Antibody variants against a bacterial eL8/eL30/eS12/Gadd45 domain

A loop lysine, just ahead of a short strand, was the landmark of the site on this bacterial ribosomal protein eL8/eL30/eS12/Gadd45 domain-containing protein. The binder was an antibody Fv. All structures and effects described here came from computational prediction of the interface, not from measurement.

Target: MNEAKIRTLLGLARRARKLAVGASAVEAHLRKQAIYLILLAEDAGANKERKLQNQLTSLQLKCPVIRYANKHDLGEILNHPDVAIIGVLDRHFADGIIMHAHFDGK

Starting design: VH: EVKLVESGGGLVKPGGSLKLSCAASGFTFSNYWMSWVRQSPEKRLEWVAEVNRDGSAKYYPDTVTGRFTISRDNAKNILYLEMSSLRSEDTAMYYCTRPLSANITHDPFKYWGQGTLVTVSA VL: DILLTQSPASLSASVGETVTITCRASENINILFAWYQQKQGKSPQLLVYNIDKLAEGVPSRFSGSGSDTQFSLKINTLQPEDFGTYYCQHLGNVGTTFGGGTKLEIK

Numbering is sequential along each chain. H: and L: mark the binder's heavy and light chains, and unprefixed residues are the target's. Each variant was compared with its parent, the best design so far.

Variant 1 carried glycine in place of H:Asp54, phenylalanine in place of H:Ser101 and valine in place of L:Ile29. The aspartate had formed a salt bridge with Arg50, the serine had grazed His102 and Phe103, and the isoleucine backbone had hydrogen-bonded to Arg91. Predicted affinity fell. No reliable pose emerged to suggest which substitution was responsible.

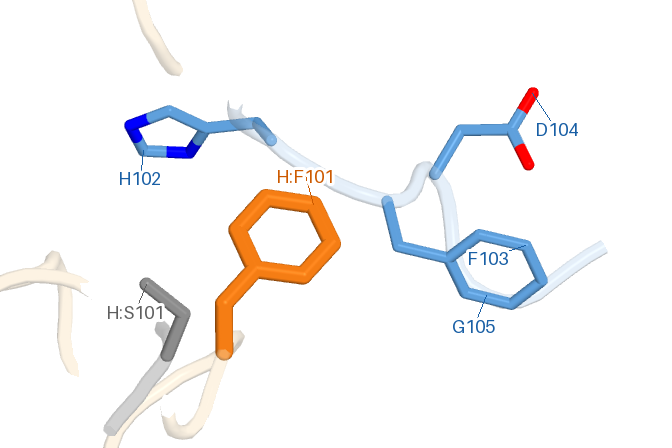
Phenylalanine (orange) in place of H:Ser101 (gray), with target residues His102 to Gly105 (blue). These views use one predicted model apiece and draw its polar contacts as dashes; the text goes by what most predictions agree on, which may be fewer bonds.

Variant 2 had aspartate in place of H:Arg53, glutamate in place of L:Ile29 and phenylalanine in place of L:Ile31. The arginine had rested against the like-charged Arg67, L:Ile29 had bonded to Arg91, and L:Ile31 had nestled against Asp95, Ile98 and Met99. It ranked far lower. The complex was too uncertain to interpret.

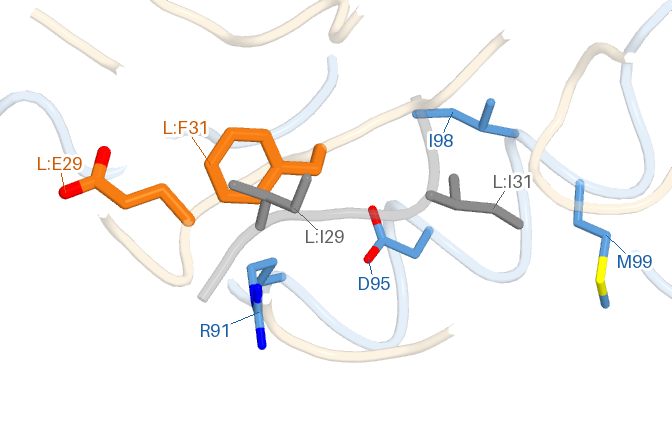
Phenylalanine in place of L:Ile31 and glutamate in place of L:Ile29, overlaid on the parent's pose near Arg91, Asp95, Ile98 and Met99.

Variant 3 put tyrosine in place of L:Ile31, the CDR-L1 residue on the helical patch of Asp95, Ile98 and Met99. Predicted binding was weaker. No dependable pose formed, perhaps because the patch suited a compact aliphatic side chain better than a ring.

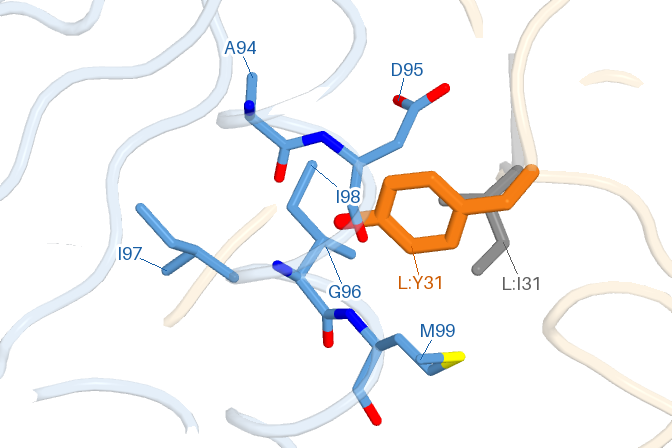
Tyrosine in place of L:Ile31, overlaid on the parent's pose beside Ala94 to Met99.

Variant 4 combined phenylalanine in place of H:Tyr59, which lay against Lys62, with leucine in place of L:Ile31 on the helical patch. The pair was predicted to be very damaging. Both changes were conservative, yet the pose became uncertain, so the tyrosine hydroxyl, the isoleucine branching or both may have mattered.

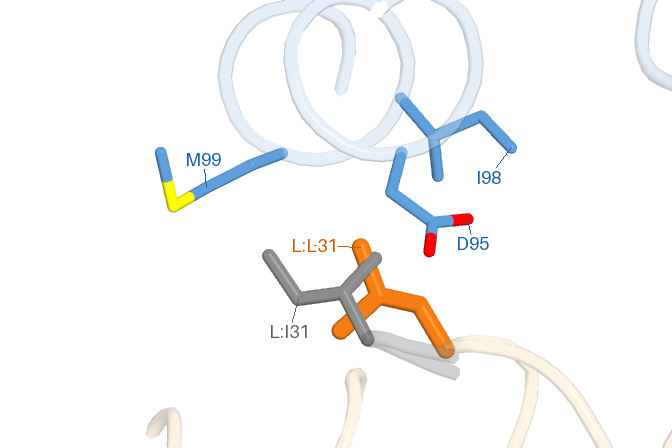
Leucine in place of L:Ile31, with Asp95, Ile98 and Met99.

Variant 5 had valine in place of H:Ile104, which touched Ile66, Ile98 and His102 from CDR-H3. Predicted affinity rose, and this became the parent. Valine exchanged Ile98 for Ala101. Elsewhere, hydrogen bonds formed to Arg50, Asp104 and Lys106, while several Lys62 contacts lapsed, including the H:Glu50 salt bridge. The shorter side chain may have let the heavy chain settle differently.

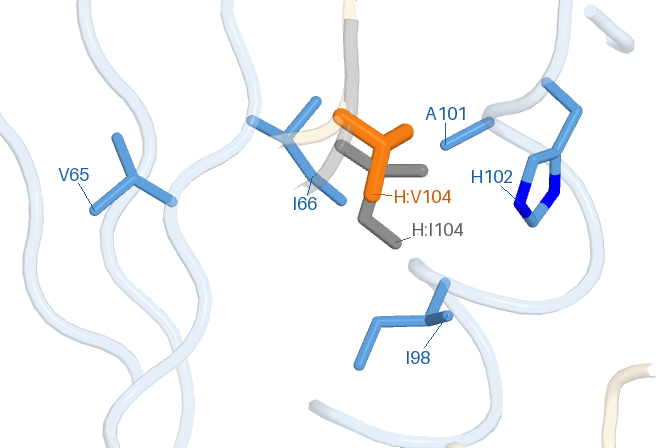
Valine in place of H:Ile104, with Ile66, Ile98, Ala101 and His102.

Variant 6 restored isoleucine in place of H:Val104 and added glycine in place of L:Asn30. The valine had met Ile66, Ala101 and His102, and the asparagine had skimmed Arg91 and Asp95. The pair was predicted to be tolerated, without gain, and the parent stayed. Isoleucine touched Ile66 and His102, the Lys62 salt bridge returned, and the recently gained hydrogen bonds vanished, suggesting an even trade in this combination.

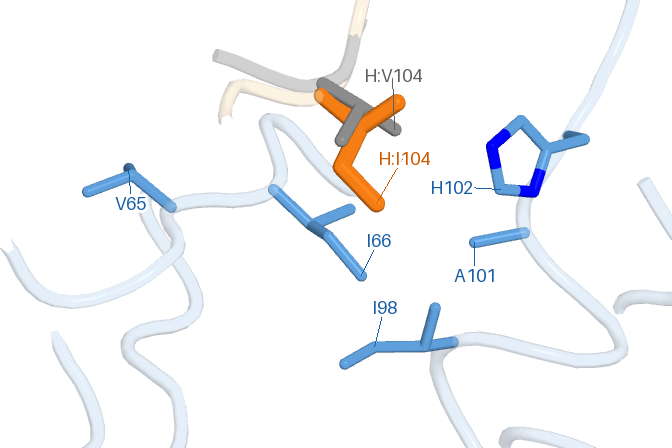
Isoleucine in place of H:Val104, with Ile66, Ile98, Ala101 and His102.

Variant 7 carried glutamine in place of H:Asn31, which hydrogen-bonded to the Gly105 backbone, and lysine in place of L:Ile31 on the helical patch. Predicted affinity fell sharply, leaving no trustworthy pose. A charge beside the nonpolar Ile98 and Met99 was a plausible cost, though the glutamine could have contributed.

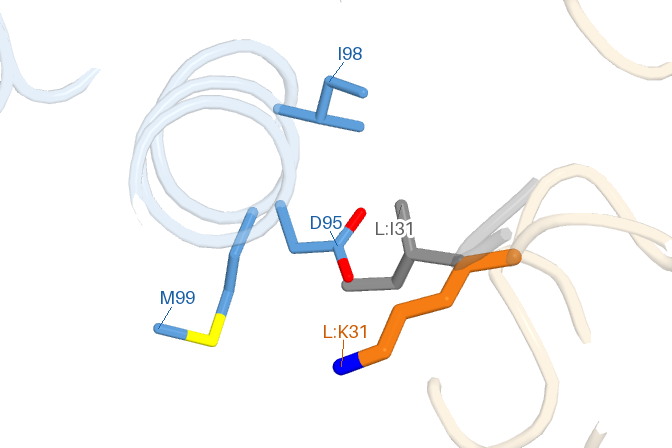
Lysine in place of L:Ile31, with Asp95, Ile98 and Met99.

Variant 8 had leucine in place of H:His106, arginine in place of L:Asn93 and tyrosine in place of L:Val94. The histidine had touched Pro64, the asparagine had engaged Leu56, Leu61 and Lys62, and the valine had grazed Thr57. It ranked higher and became the parent. Leucine covered Lys62, Cys63 and Pro64, while arginine hydrogen-bonded to the Gln33 backbone and paired main chains with Lys62. Tyrosine bonded to Gln33 and leaned on Leu61, and the H:Glu50 salt bridge re-formed. Fuller enclosure of the lysine's loop probably helped, although no single substitution could be credited.

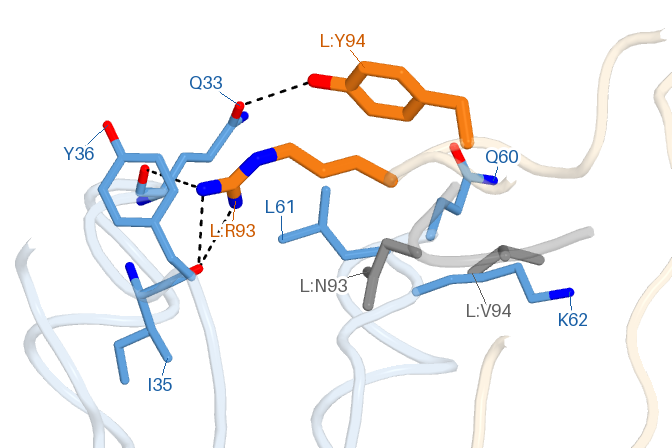
Arginine in place of L:Asn93 and tyrosine in place of L:Val94 near Gln33, Leu61 and Lys62, with the parent overlaid on the new pose.

Variant 9 combined isoleucine in place of H:Val104, which met Ile66, Ala101 and His102, with tyrosine in place of L:Ile31 on the helical patch. Predicted binding was much weaker. The pose shifted: tyrosine left Asp95 and Met99 for Tyr36 and Arg91, and CDR-H2 lost contacts with Gln53 and Lys62. Variant 3 made the bulky tyrosine the likelier cause.

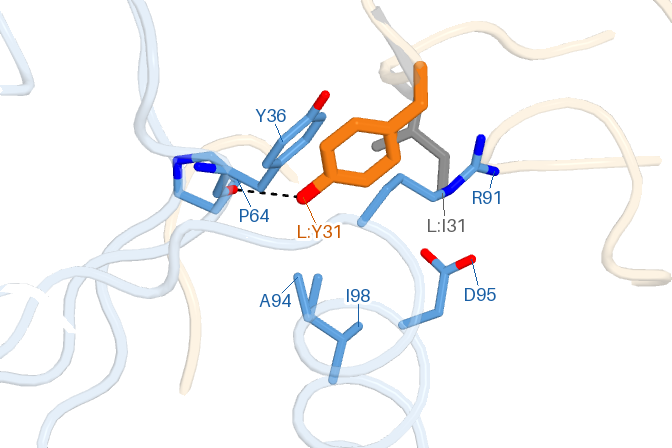
Tyrosine in place of L:Ile31 near Tyr36, Arg91 and Ile98, with the parent overlaid on the new pose.

Variant 10 put isoleucine in place of H:Glu50, the CDR-H2 salt-bridge partner of Lys62. This substitution alone was predicted to be very harmful. No credible pose remained, presumably because a hydrocarbon side chain could not balance the lysine's charge.

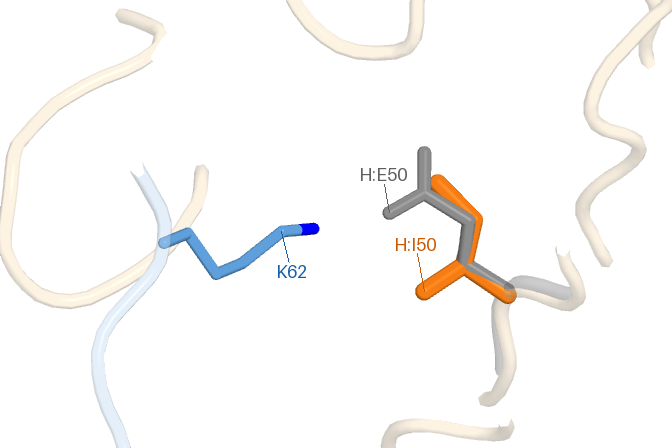
Isoleucine in place of H:Glu50, overlaid on the parent's pose beside Lys62.

Variant 11 had arginine in place of both H:Tyr32 and H:Glu50, and threonine in place of H:Ser101. The tyrosine had lacked lasting contacts, the glutamate had paired with Lys62, and the serine had brushed His102. It ranked far lower, with its placement unresolved. Repulsion between H:Arg50 and Lys62 was a likely contributor.

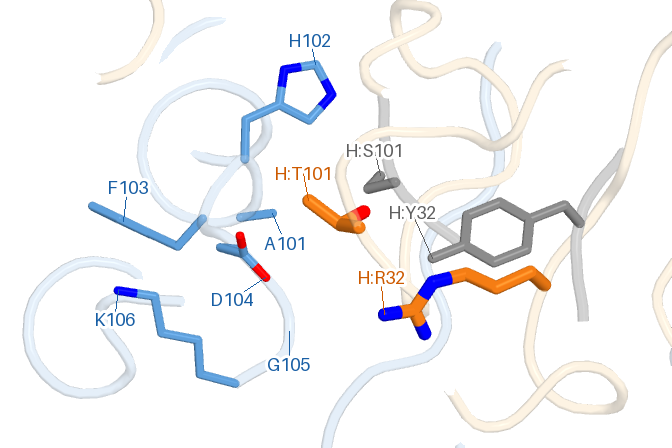
Threonine in place of H:Ser101 and arginine in place of H:Tyr32, with Ala101 to Lys106.

Variant 12 carried valine in place of H:Thr105, tryptophan in place of L:Leu32 and arginine in place of L:Asn50. The threonine had hydrogen-bonded to the Cys63 and Val65 backbones, the leucine had pressed against Pro64 and Ile98, and the asparagine had skimmed Ile98, Met99 and His102. Predicted affinity fell steeply. Without a reliable pose, the missing hydroxyl and the added bulk both remained possible causes.

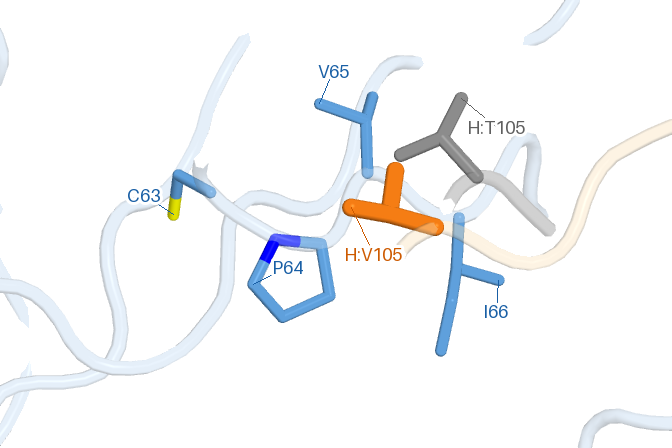
Valine in place of H:Thr105, overlaid on the parent's pose beside Cys63 to Ile66.

Variant 13 had aspartate in place of H:Leu106, which covered Lys62 to Pro64, and histidine in place of L:Asn30, which touched Arg91. Predicted binding was far weaker. Histidine reached Tyr36 and Arg91, but aspartate scarcely met Cys63 and Pro64 and formed no salt bridge with Lys62. Lost nonpolar cover probably cost most.

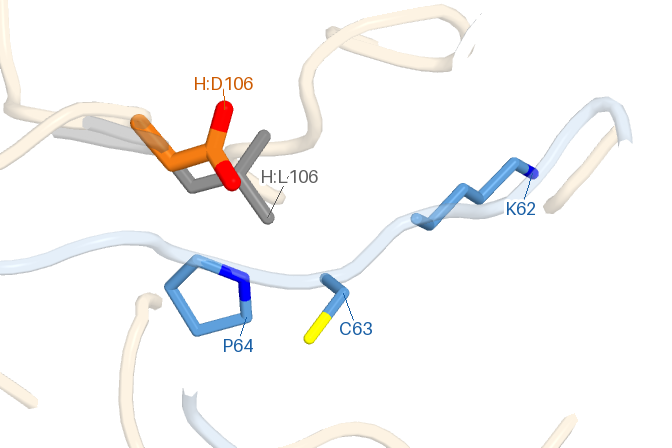
Aspartate in place of H:Leu106, with Lys62, Cys63 and Pro64.

Variant 14 put alanine in place of H:Thr28, which had no persistent target contact. The substitution was predicted to be harmless, and the parent was kept. Alanine made no lasting contact either, consistent with a peripheral position.

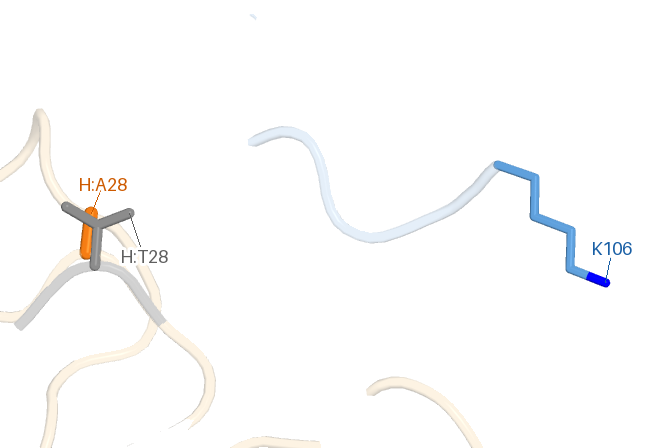
Alanine in place of H:Thr28, with Lys106.

Variant 15 had tyrosine in place of L:Asn50, which lightly touched Ile98, Met99 and His102. It ranked about level and was not retained. The ring lay more fully against those residues, but H:Asp107 lost its hydrogen bond to His102, possibly cancelling the benefit.

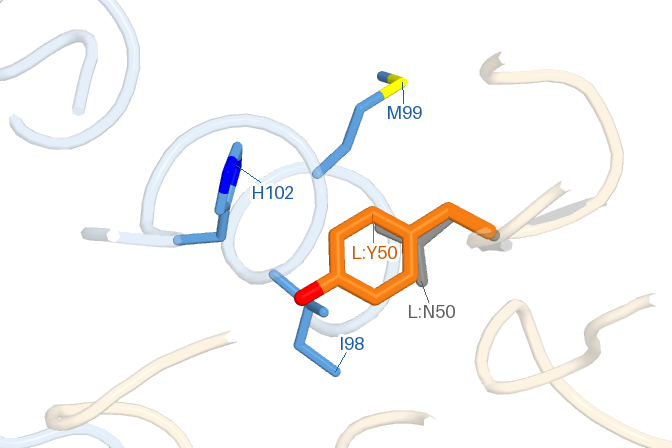
Tyrosine in place of L:Asn50, with Ile98, Met99 and His102.

Variant 16 combined glycine in place of L:Asn30, which rested on Arg91, with glutamate in place of L:Leu91, which lacked stable contacts. The pair was predicted to be advantageous and was carried forward. Glycine only brushed Arg91 and Asp95, glutamate grazed Lys62, and H:Tyr59 reached Thr57. These sparse contacts explained little, though extra negative charge near the lysine may have helped.

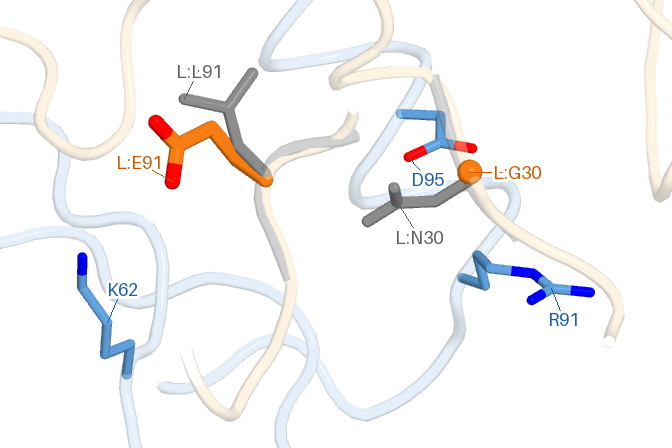
Glycine in place of L:Asn30 and glutamate in place of L:Leu91, with Lys62, Arg91 and Asp95.

Variant 17 carried tyrosine in place of H:Asp54, glutamine in place of H:Ala102 and methionine in place of H:Thr105. The aspartate had no regular partner by then, the alanine backbone had bonded to Arg67, and the threonine had bonded to Val65. Predicted affinity fell greatly. Tyrosine found Glu49, but glutamine disengaged, and methionine lay against Lys62 and Cys63 without the Val65 bonds. Disrupted pairing with the strand was the likely reason.

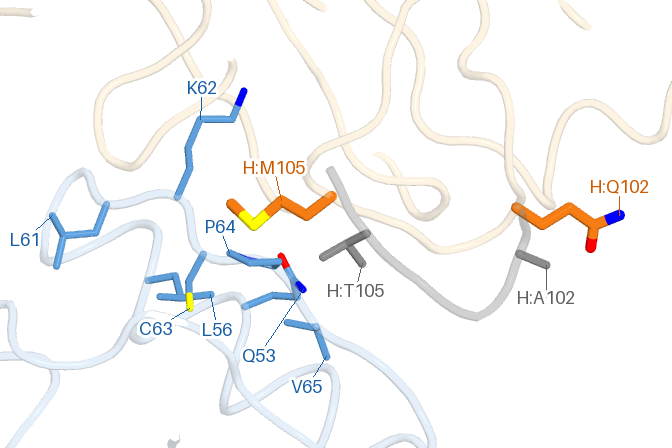
Methionine in place of H:Thr105 and glutamine in place of H:Ala102, with Gln53, Leu56 and Leu61 to Val65.

Variant 16 was the best overall and ranked far higher than the start. It had accumulated H:Val104, H:Leu106, L:Gly30, L:Glu91, L:Arg93 and L:Tyr94.

Final design: VH: EVKLVESGGGLVKPGGSLKLSCAASGFTFSNYWMSWVRQSPEKRLEWVAEVNRDGSAKYYPDTVTGRFTISRDNAKNILYLEMSSLRSEDTAMYYCTRPLSANVTLDPFKYWGQGTLVTVSA VL: DILLTQSPASLSASVGETVTITCRASENIGILFAWYQQKQGKSPQLLVYNIDKLAEGVPSRFSGSGSDTQFSLKINTLQPEDFGTYYCQHEGRYGTTFGGGTKLEIK

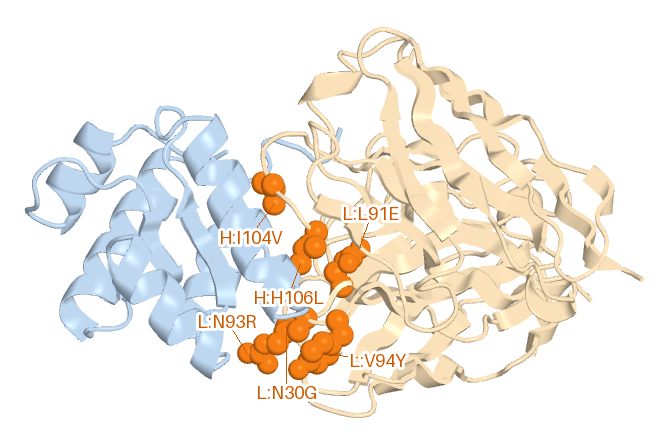
The final complex, with the target pale blue, the binder pale orange and the substituted side chains as orange spheres.

The predictions favored a binder that paired its CDR-H3 backbone with Val65 and Arg67 through H:Thr105 and H:Asn103, with a small branched side chain, H:Val104, against Ile66 and His102. Around Lys62 they favored the acidic H:Glu50 and the nonpolar H:Leu106, with L:Arg93 and L:Tyr94 hydrogen-bonding to Gln33 and L:Glu91 adding nearby charge. Of that group, only H:Glu50 was examined alone. The helical patch appeared to prefer the branched, aliphatic L:Ile31, since every variant replacing it ranked lower, although only tyrosine was tried singly. The predictions argued against rings or charge at that position, against losing the acid at H:Glu50 and, less directly, against an acid in place of H:Leu106 or removal of the H:Thr105 hydroxyl.